# Redesigning a minibinder against a RelE/ParE family toxin

The target was a type II toxin-antitoxin system RelE/ParE family toxin from Enterobacterales.

Target sequence: MVKVVWSKAATKQLVRIDTRYQKAIKNKVGLLTGFPLVDLDIKKLTGTETQYRLRVGDYRILFELSGKEPKILEVQEVKRRQTKTY

Starting binder sequence: MSLLERLMLRIVEILRRLGYRVRKLEDDMYYRAYFEEGAKFPAVYGYVFLDDGKLYIFIVIDNDFWIIEIEEPQ

Computed backbone of the complex, before any changes:
Amino acid sequence: MVKVVWSKAATKQLVRIDTRYQKAIKNKVGLLTGFPLVDLDIKKLTGTETQYRLRVGDYRILFELSGKEPKILEVQEVKRRQTKTY
Amino acid sequence: MSLLERLMLRIVEILRRLGYRVRKLEDDMYYRAYFEEGAKFPAVYGYVFLDDGKLYIFIVIDNDFWIIEIEEPQ
Repeated sequence: MVKVVWSKAATKQLVRIDTRYQKAIKNKVGLLTGFPLVDLDIKKLTGTETQYRLRVGDYRILFELSGKEPKILEVQEVKRRQTKTY
Repeated sequence: MSLLERLMLRIVEILRRLGYRVRKLEDDMYYRAYFEEGAKFPAVYGYVFLDDGKLYIFIVIDNDFWIIEIEEPQ
């Protein structure tokens, strides 16, 4: 089980999003406490050992794992899809 | 003292009265609070910032968060 933490950058991105989508993102990100044993649309990012992308509708949530026990899962970005799917 | 500064001082004061050890980040607009010295996780943390003329307070307790949006009175 991991501890989910929100970065400053992700927080600023989230407040600009319509409240309906904020709720959807909050709910899915809350489920990340069970990472990696979760039924969510997650991919590991190429070229990193610790970064992943969660998809929620048209939004992509970048997160990173760090630490050893318990691990910290930090939400780093919340962005709408513009050029690539992650 | 601005409204933002007063809110930050009040939040820190309340957390300390509840027994948290509160660390200010180098940026005074951000804070994290821990139950014990050396804890790996903050028990409560938050960000207070301005964006597009609105004041936001983002407060996290465990995995639950609140976003408080405040428009300054004229």

None of these binders was made or assayed; every structure and binding effect is a computed prediction.

## Round 1: R10E+A33E

When R10E+A33E was modeled, the complex with the target was destabilized. Binder residues R10, in the helix, and A33, in strand 2, had made no steady contact with the target. The variant could not be placed on the target reliably, so its contacts offered no explanation. Both replacements made the binder more negative, which might have affected its fold or its docking, but neither could be blamed individually. The starting design remained the running best.

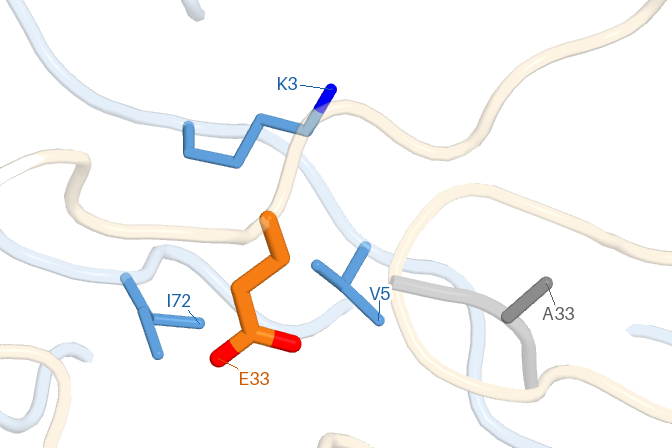
A33E overlaid on the earlier design's pose near target K3, V5 and I72, with the old side chain in gray, the new one in orange and target residues in blue. In every panel, a dashed line is a polar contact in that particular model; the text follows the consensus of the predictions, so the two can differ.

## Round 2: Y45M+F58Y

Introduced into the starting binder, Y45M+F58Y was predicted to impair binding. Y45, in binder strand 3, had rested against target V5 and hydrogen-bonded to the backbone of target W6. F58, in binder strand 4, had packed against target W6 and T11.

The variant had no dependable bound arrangement, leaving only the old contacts to reason from. Methionine lacks tyrosine's ring and hydrogen-bonding hydroxyl, while tyrosine at position 58 brings a polar group to a largely nonpolar contact. Either could have been costly, and neither was kept.

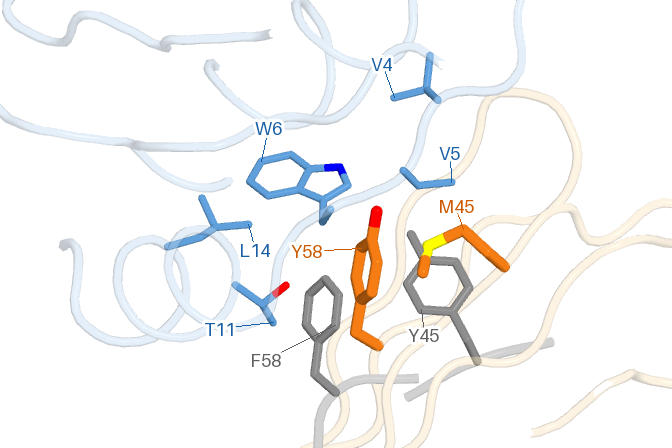
Y45M and F58Y with target V4, V5, W6, T11 and L14.

## Round 3: M29L+F41Y

M29L+F41Y amounted to a large upgrade in predicted binding. Position 29, in binder strand 2, had no persistent target contact as either methionine or leucine. In a binder loop, F41 had lain against target K3, P70 and I72; Y41 instead made a backbone hydrogen bond with target K3 and packed against target V5. Elsewhere, binder F58 gained contact with target L14.

A better seating of the loop along the target's strand was one possible reading. However, backbone hydrogen bonding is not special to tyrosine, and the contacts did not clearly account for so large a gain. Both replacements entered the running best.

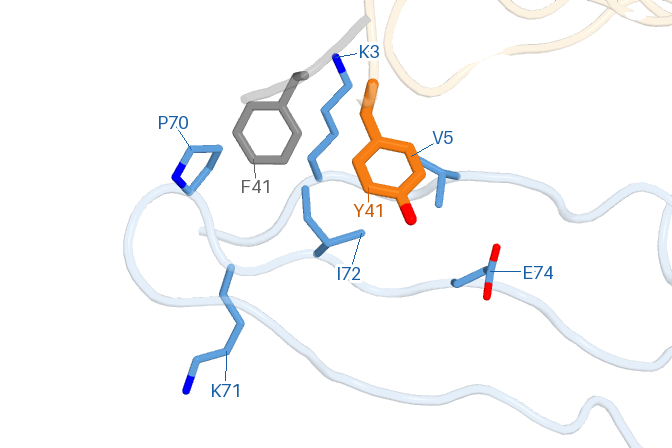
F41Y among target K3, V5, P70, K71, I72 and E74.

## Round 4: Y41F+F65I

The Y41F+F65I variant was predicted to lose affinity for the target. Back as phenylalanine, binder residue 41 touched target K3 and I72 and no longer made the backbone hydrogen bond. In binder strand 5, F65 had packed against target W6, L14 and K26. I65 kept W6 and K26, including a backbone hydrogen bond to the latter, but missed L14, plausibly because isoleucine is smaller.

Other contacts also went: binder Y47's packing against target K8, binder N63's hydrogen bond to the target V4 backbone, and binder D64's salt bridge with target K26. The loss could not be assigned to one replacement, and the pair was dropped.

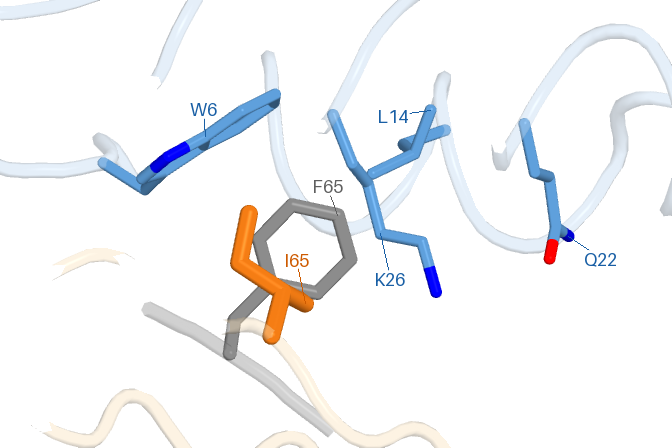
F65I with target W6, L14, Q22 and K26.

## Round 5: R32F

For R32F, the prediction was a binder likely tighter than the running best. Neither arginine nor phenylalanine at this strand 2 position held a contact with the target, so the effect appeared indirect. Binder E26 gained a salt bridge with target K12, and binder L29 settled against target K8 and K12, while binder Y30 left K8.

Phenylalanine is well suited to a beta strand, and it may have adjusted how this part of the sheet met the target's helix. R32F was carried forward.

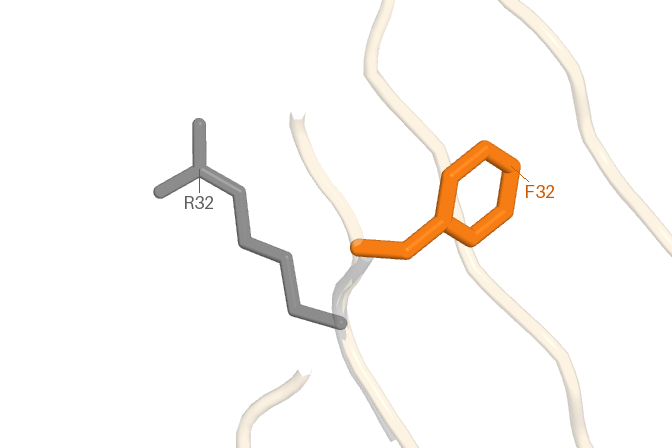
R32F on the binder, with no target residue near enough to draw.

## Round 6: D62S+E69R

When D62S+E69R was modeled, the stability of the complex was essentially unaffected. In the running best, the binder's loop residue D62 had no steady partner on the target, and S62 only grazed target V4. Binder position 69, in strand 5, made no lasting contact with either charge. Even a sizable charge shift seemed to matter little at these peripheral sites, and the running best stayed as it was.

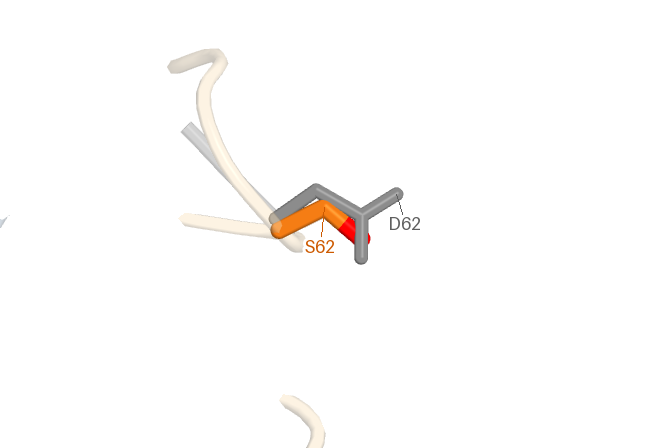
D62S in a binder loop, with no target residue within drawing range.

## Round 7: L25E

Placed in the running best, L25E had no appreciable effect on predicted binding. L25, in binder strand 1, had only brushed target K8, whereas E25 formed a salt bridge with it. An added interaction need not bring a net gain: exposed charges are already well solvated, and pairing them costs some hydration and side-chain freedom. Those costs may have canceled the attraction here. The replacement was not kept.

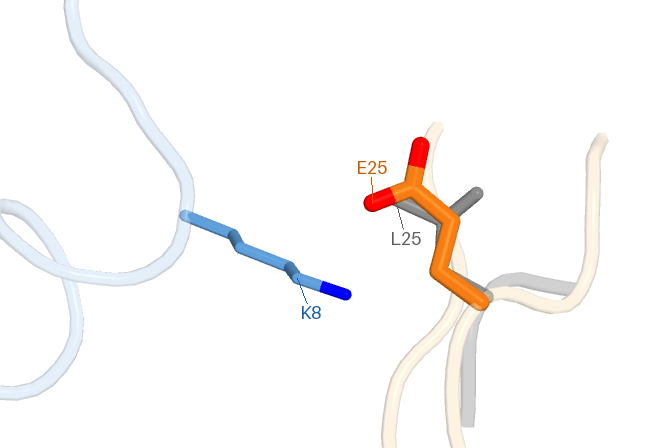
L25E beside target K8.

## Round 8: A33E+E36L

A33E+E36L was best thought of as neutral for predicted binding. Neither binder position 33, in strand 2, nor position 36, in the following loop, engaged the target before or after. Binder L25 gained packing against target K8 without evident benefit. The result fitted changes made outside the contact surface, and the running best was retained.

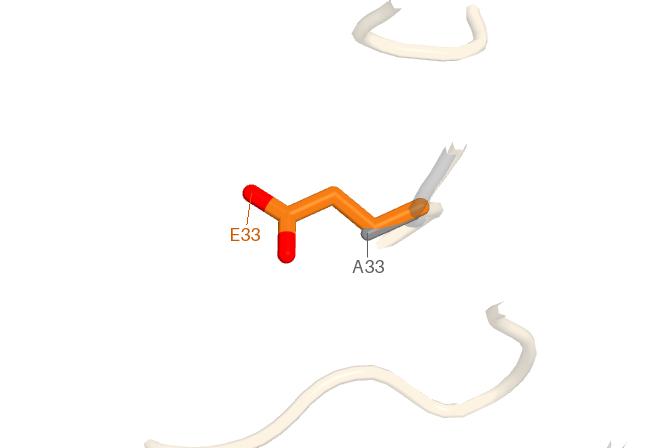
A33E in binder strand 2, with no target residue close enough to show.

## Round 9: A33E+V60G

The A33E+V60G variant was predicted to gain affinity. Binder E33 again had no steady target contact. V60, in binder strand 4, had lightly touched target W6, and glycine gave up even that. Binder I67 also lost its packing against target L14.

The contacts did not explain the improvement. Removing the valine side chain may have let neighboring residues settle around target W6. A33E had brought no gain in its earlier pairings, but V60G was not examined alone, so the credit stayed with the pair. Both joined the running best.

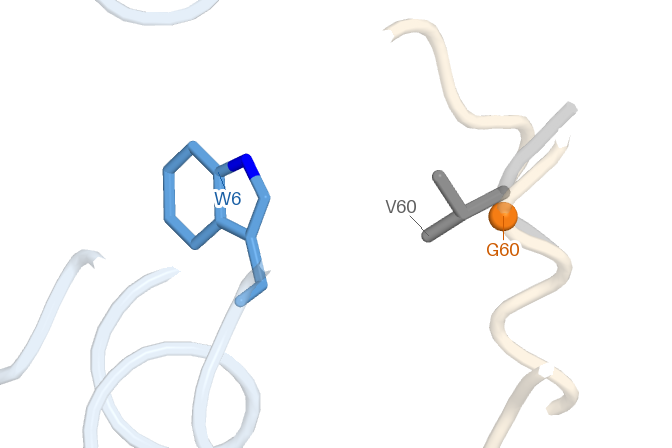
V60G next to target W6.

## Round 10: Y56M

Y56M gave a binder computed to be roughly on par with the running best. In binder strand 4, both tyrosine and methionine packed against V15 on the target's helix, and binder D51 gained packing against target R16. A flexible nonpolar side chain apparently covered the valine about as well as a ring did, suggesting that the hydroxyl was dispensable here. The running best kept Y56.

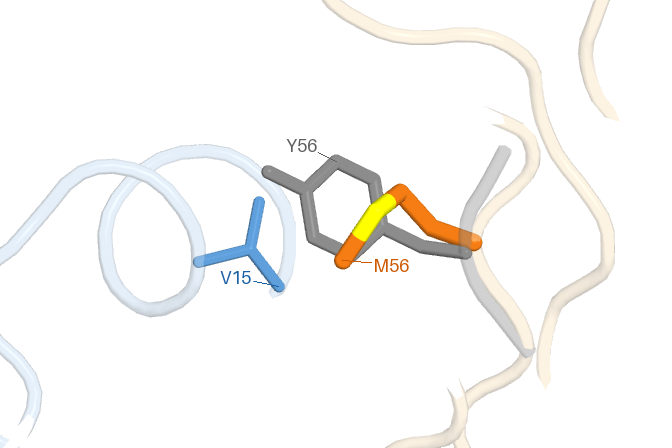
Y56M against target V15.

## Round 11: Y41A+D64P

Modeling Y41A+D64P yielded a less stable complex. In the running best, binder Y41 now lay against target K3, P70 and I72; the much smaller alanine kept K3 and I72 but lost P70. In binder strand 5, D64 had formed a salt bridge with target K26, which proline scarcely reached. The neighboring binder N63 traded its hydrogen bond to the target V4 backbone for one to the target G30 backbone, and began packing against V4.

Proline has no charge or backbone NH and restricts the chain's shape, so it may have disturbed this segment. Thinner packing at position 41 was also a plausible cause. Both replacements were discarded.

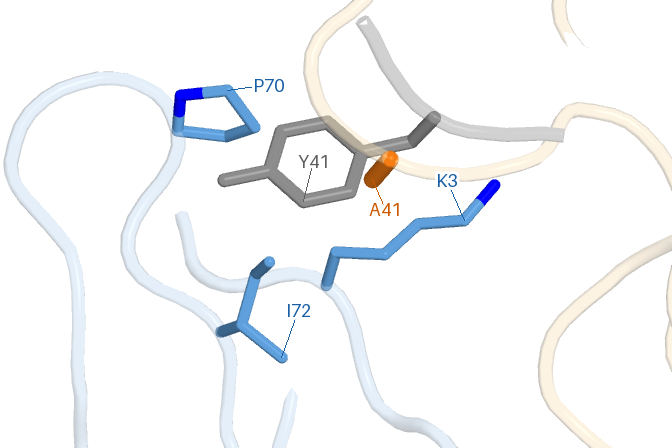
Y41A with target K3, P70 and I72.

## Round 12: L3I+L7I

Introducing L3I+L7I left predicted binding about the same. Both positions lay in the binder's helix and had no stable contact with the target in either form. Isoleucine preserves leucine's size and hydrophobicity, so the binding face probably felt little of the change. The leucines stayed in the running best.

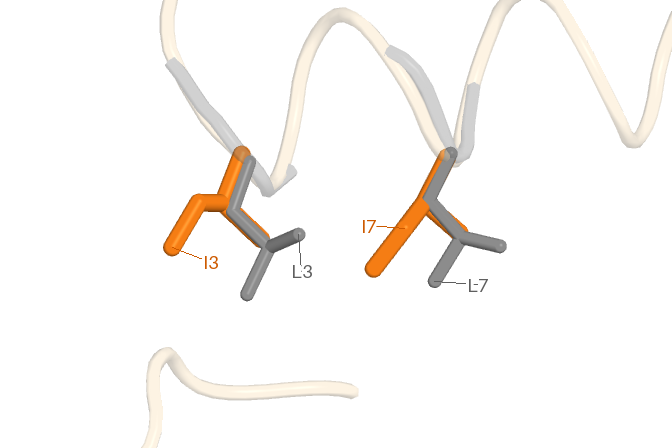
L3I and L7I in the binder's helix, with no target residue near enough to appear.

## Round 13: E26F+Y45R

E26F+Y45R represented a large downgrade in predicted binding. E26, in binder strand 1, had packed against target K8 and formed salt bridges with target K8 and K12. F26 retained only the packing. In binder strand 3, R45 still touched target V5 but lacked Y45's hydrogen bond to the target W6 backbone. Binder L29 also lost contact with target K8.

New packing of binder N63 against target V4, and of binder I67 against target L14, did not compensate. Each replacement had kept surface contact while removing a polar interaction, and together they made the binder more positive opposite a lysine-rich surface. This probably explained the loss, although their shares could not be separated. Neither was adopted.

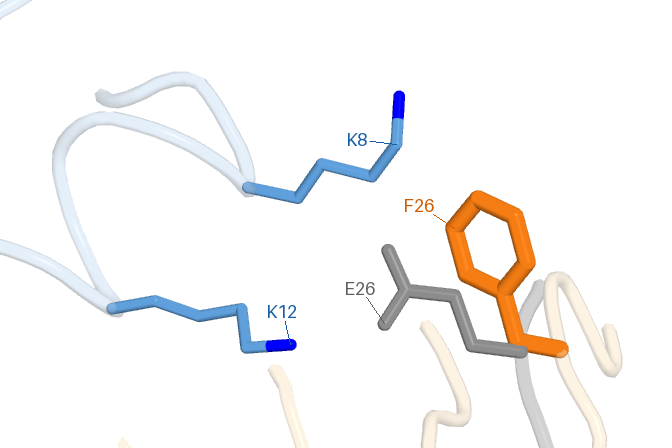
E26F facing target K8 and K12.

## Round 14: L29V+Y34K

The L29V+Y34K variant was expected to keep about the affinity of the running best. In binder strand 2, L29 had reached target K8 and K12, while the shorter valine reached only K8. Binder position 34 had no steady contact either way, and binder N63 gained packing against target V4. The lost contact seemed expendable, perhaps because binder E26 still engaged that lysine. The running best was unchanged.

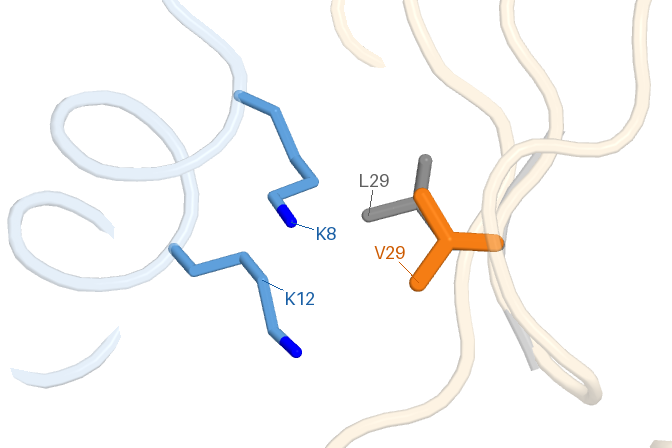
L29V near target K8 and K12.

## Round 15: D64N

With D64N, the modeled binder was likely about as tight as the running best. The salt bridge from binder D64 to target K26 became a hydrogen bond from N64. Asparagine has nearly the shape of aspartate and can accept a hydrogen bond from lysine, so a neutral polar partner appeared sufficient. D64 remained in the running best.

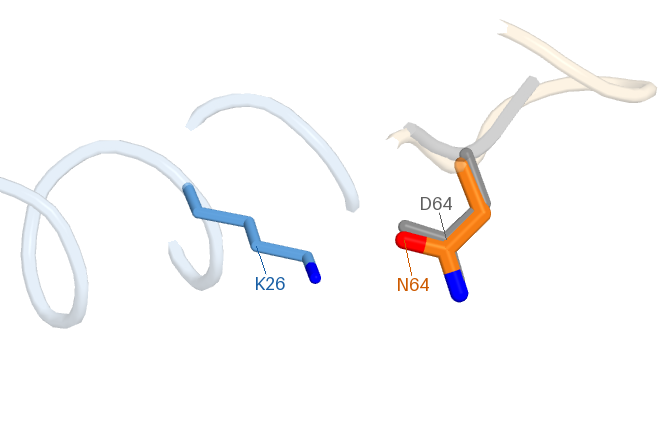
D64N beside target K26.

## Round 16: L29M+Y41F

When L29M+Y41F was modeled, the complex was about as stable as before. Binder M29 packed against target K8 and K12 as leucine had, and binder F41 matched tyrosine's contacts with target K3, P70 and I72.

This pair exactly reversed round 3, yet did not undo its large predicted gain. The replacements adopted in between may have made that pair unnecessary, since a side chain's value depends on its surroundings. The reversal was not carried forward.

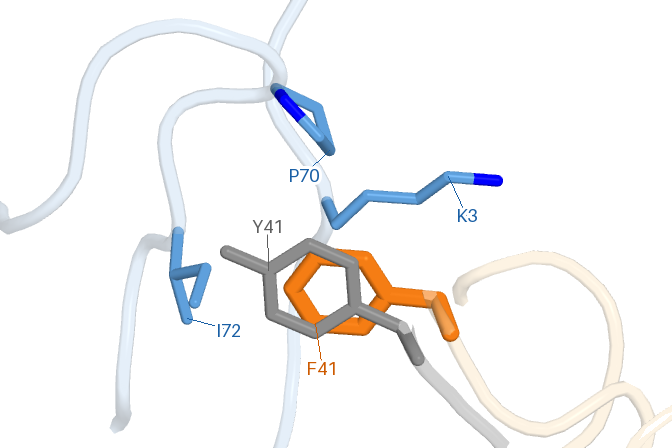
Y41F with target K3, P70 and I72.

## The final design

The best design overall came from round 9 and carried M29L+R32F+A33E+F41Y+V60G. It was predicted to bind far better than the starting design, and its interface was modeled with confidence.

Final binder sequence: MSLLERLMLRIVEILRRLGYRVRKLEDDLYYFEYFEEGAKYPAVYGYVFLDDGKLYIFIGIDNDFWIIEIEEPQ

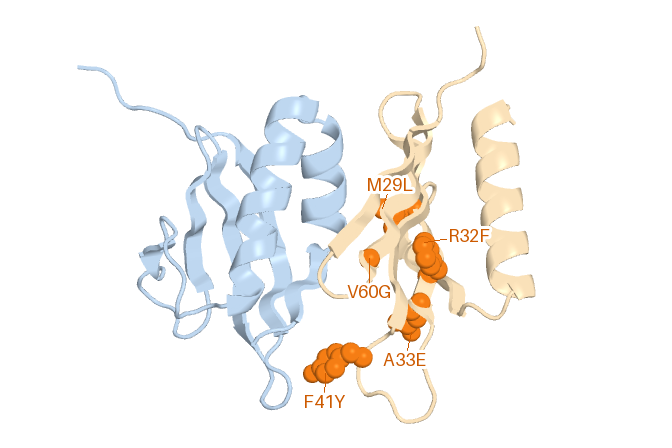
The whole final complex, with the target in pale blue, the binder in pale orange and the side chains that differ from the start as orange spheres.

## What this target wants from a binder

The predictions favored a binder sheet that laid aromatic side chains across the target's K3–S7 strand and the helix after it. Binder Y45 and Y47 combined packing with hydrogen bonds to the target backbone, Y45 at W6 and Y47 at W6 and K8. Binder F58 and F65 flanked target W6, while binder F49, Y56 and I67 covered target V15. Methionine served about equally at position 56; Y47, F49 and I67 were never varied, so their importance rested on contacts alone.

Around this center, the predictions favored acidic or polar partners for the target's basic residues: binder E26 for K8 and K12, binder D51 for R16, and aspartate or asparagine at binder position 64 for K26. Binder N63 added a hydrogen bond to the target V4 backbone, whereas an extra salt bridge from binder position 25 brought no benefit. In the final background, binder position 41 accepted tyrosine or phenylalanine, and position 29 accepted leucine, methionine or valine. R32F and the pair A33E+V60G were favored even though the new residues made no steady target contact.

The predictions disfavored pairs that replaced binder Y45, put isoleucine in place of F65, or combined alanine at 41 with proline at 64, as well as R10E+A33E outside the interface. Each of those losses involved two replacements, so the warnings apply to the pairs. The one most worth avoiding was E26F+Y45R, which gave up both the charge pairing with the target's helix and a hydrogen bond to the backbone of its strand.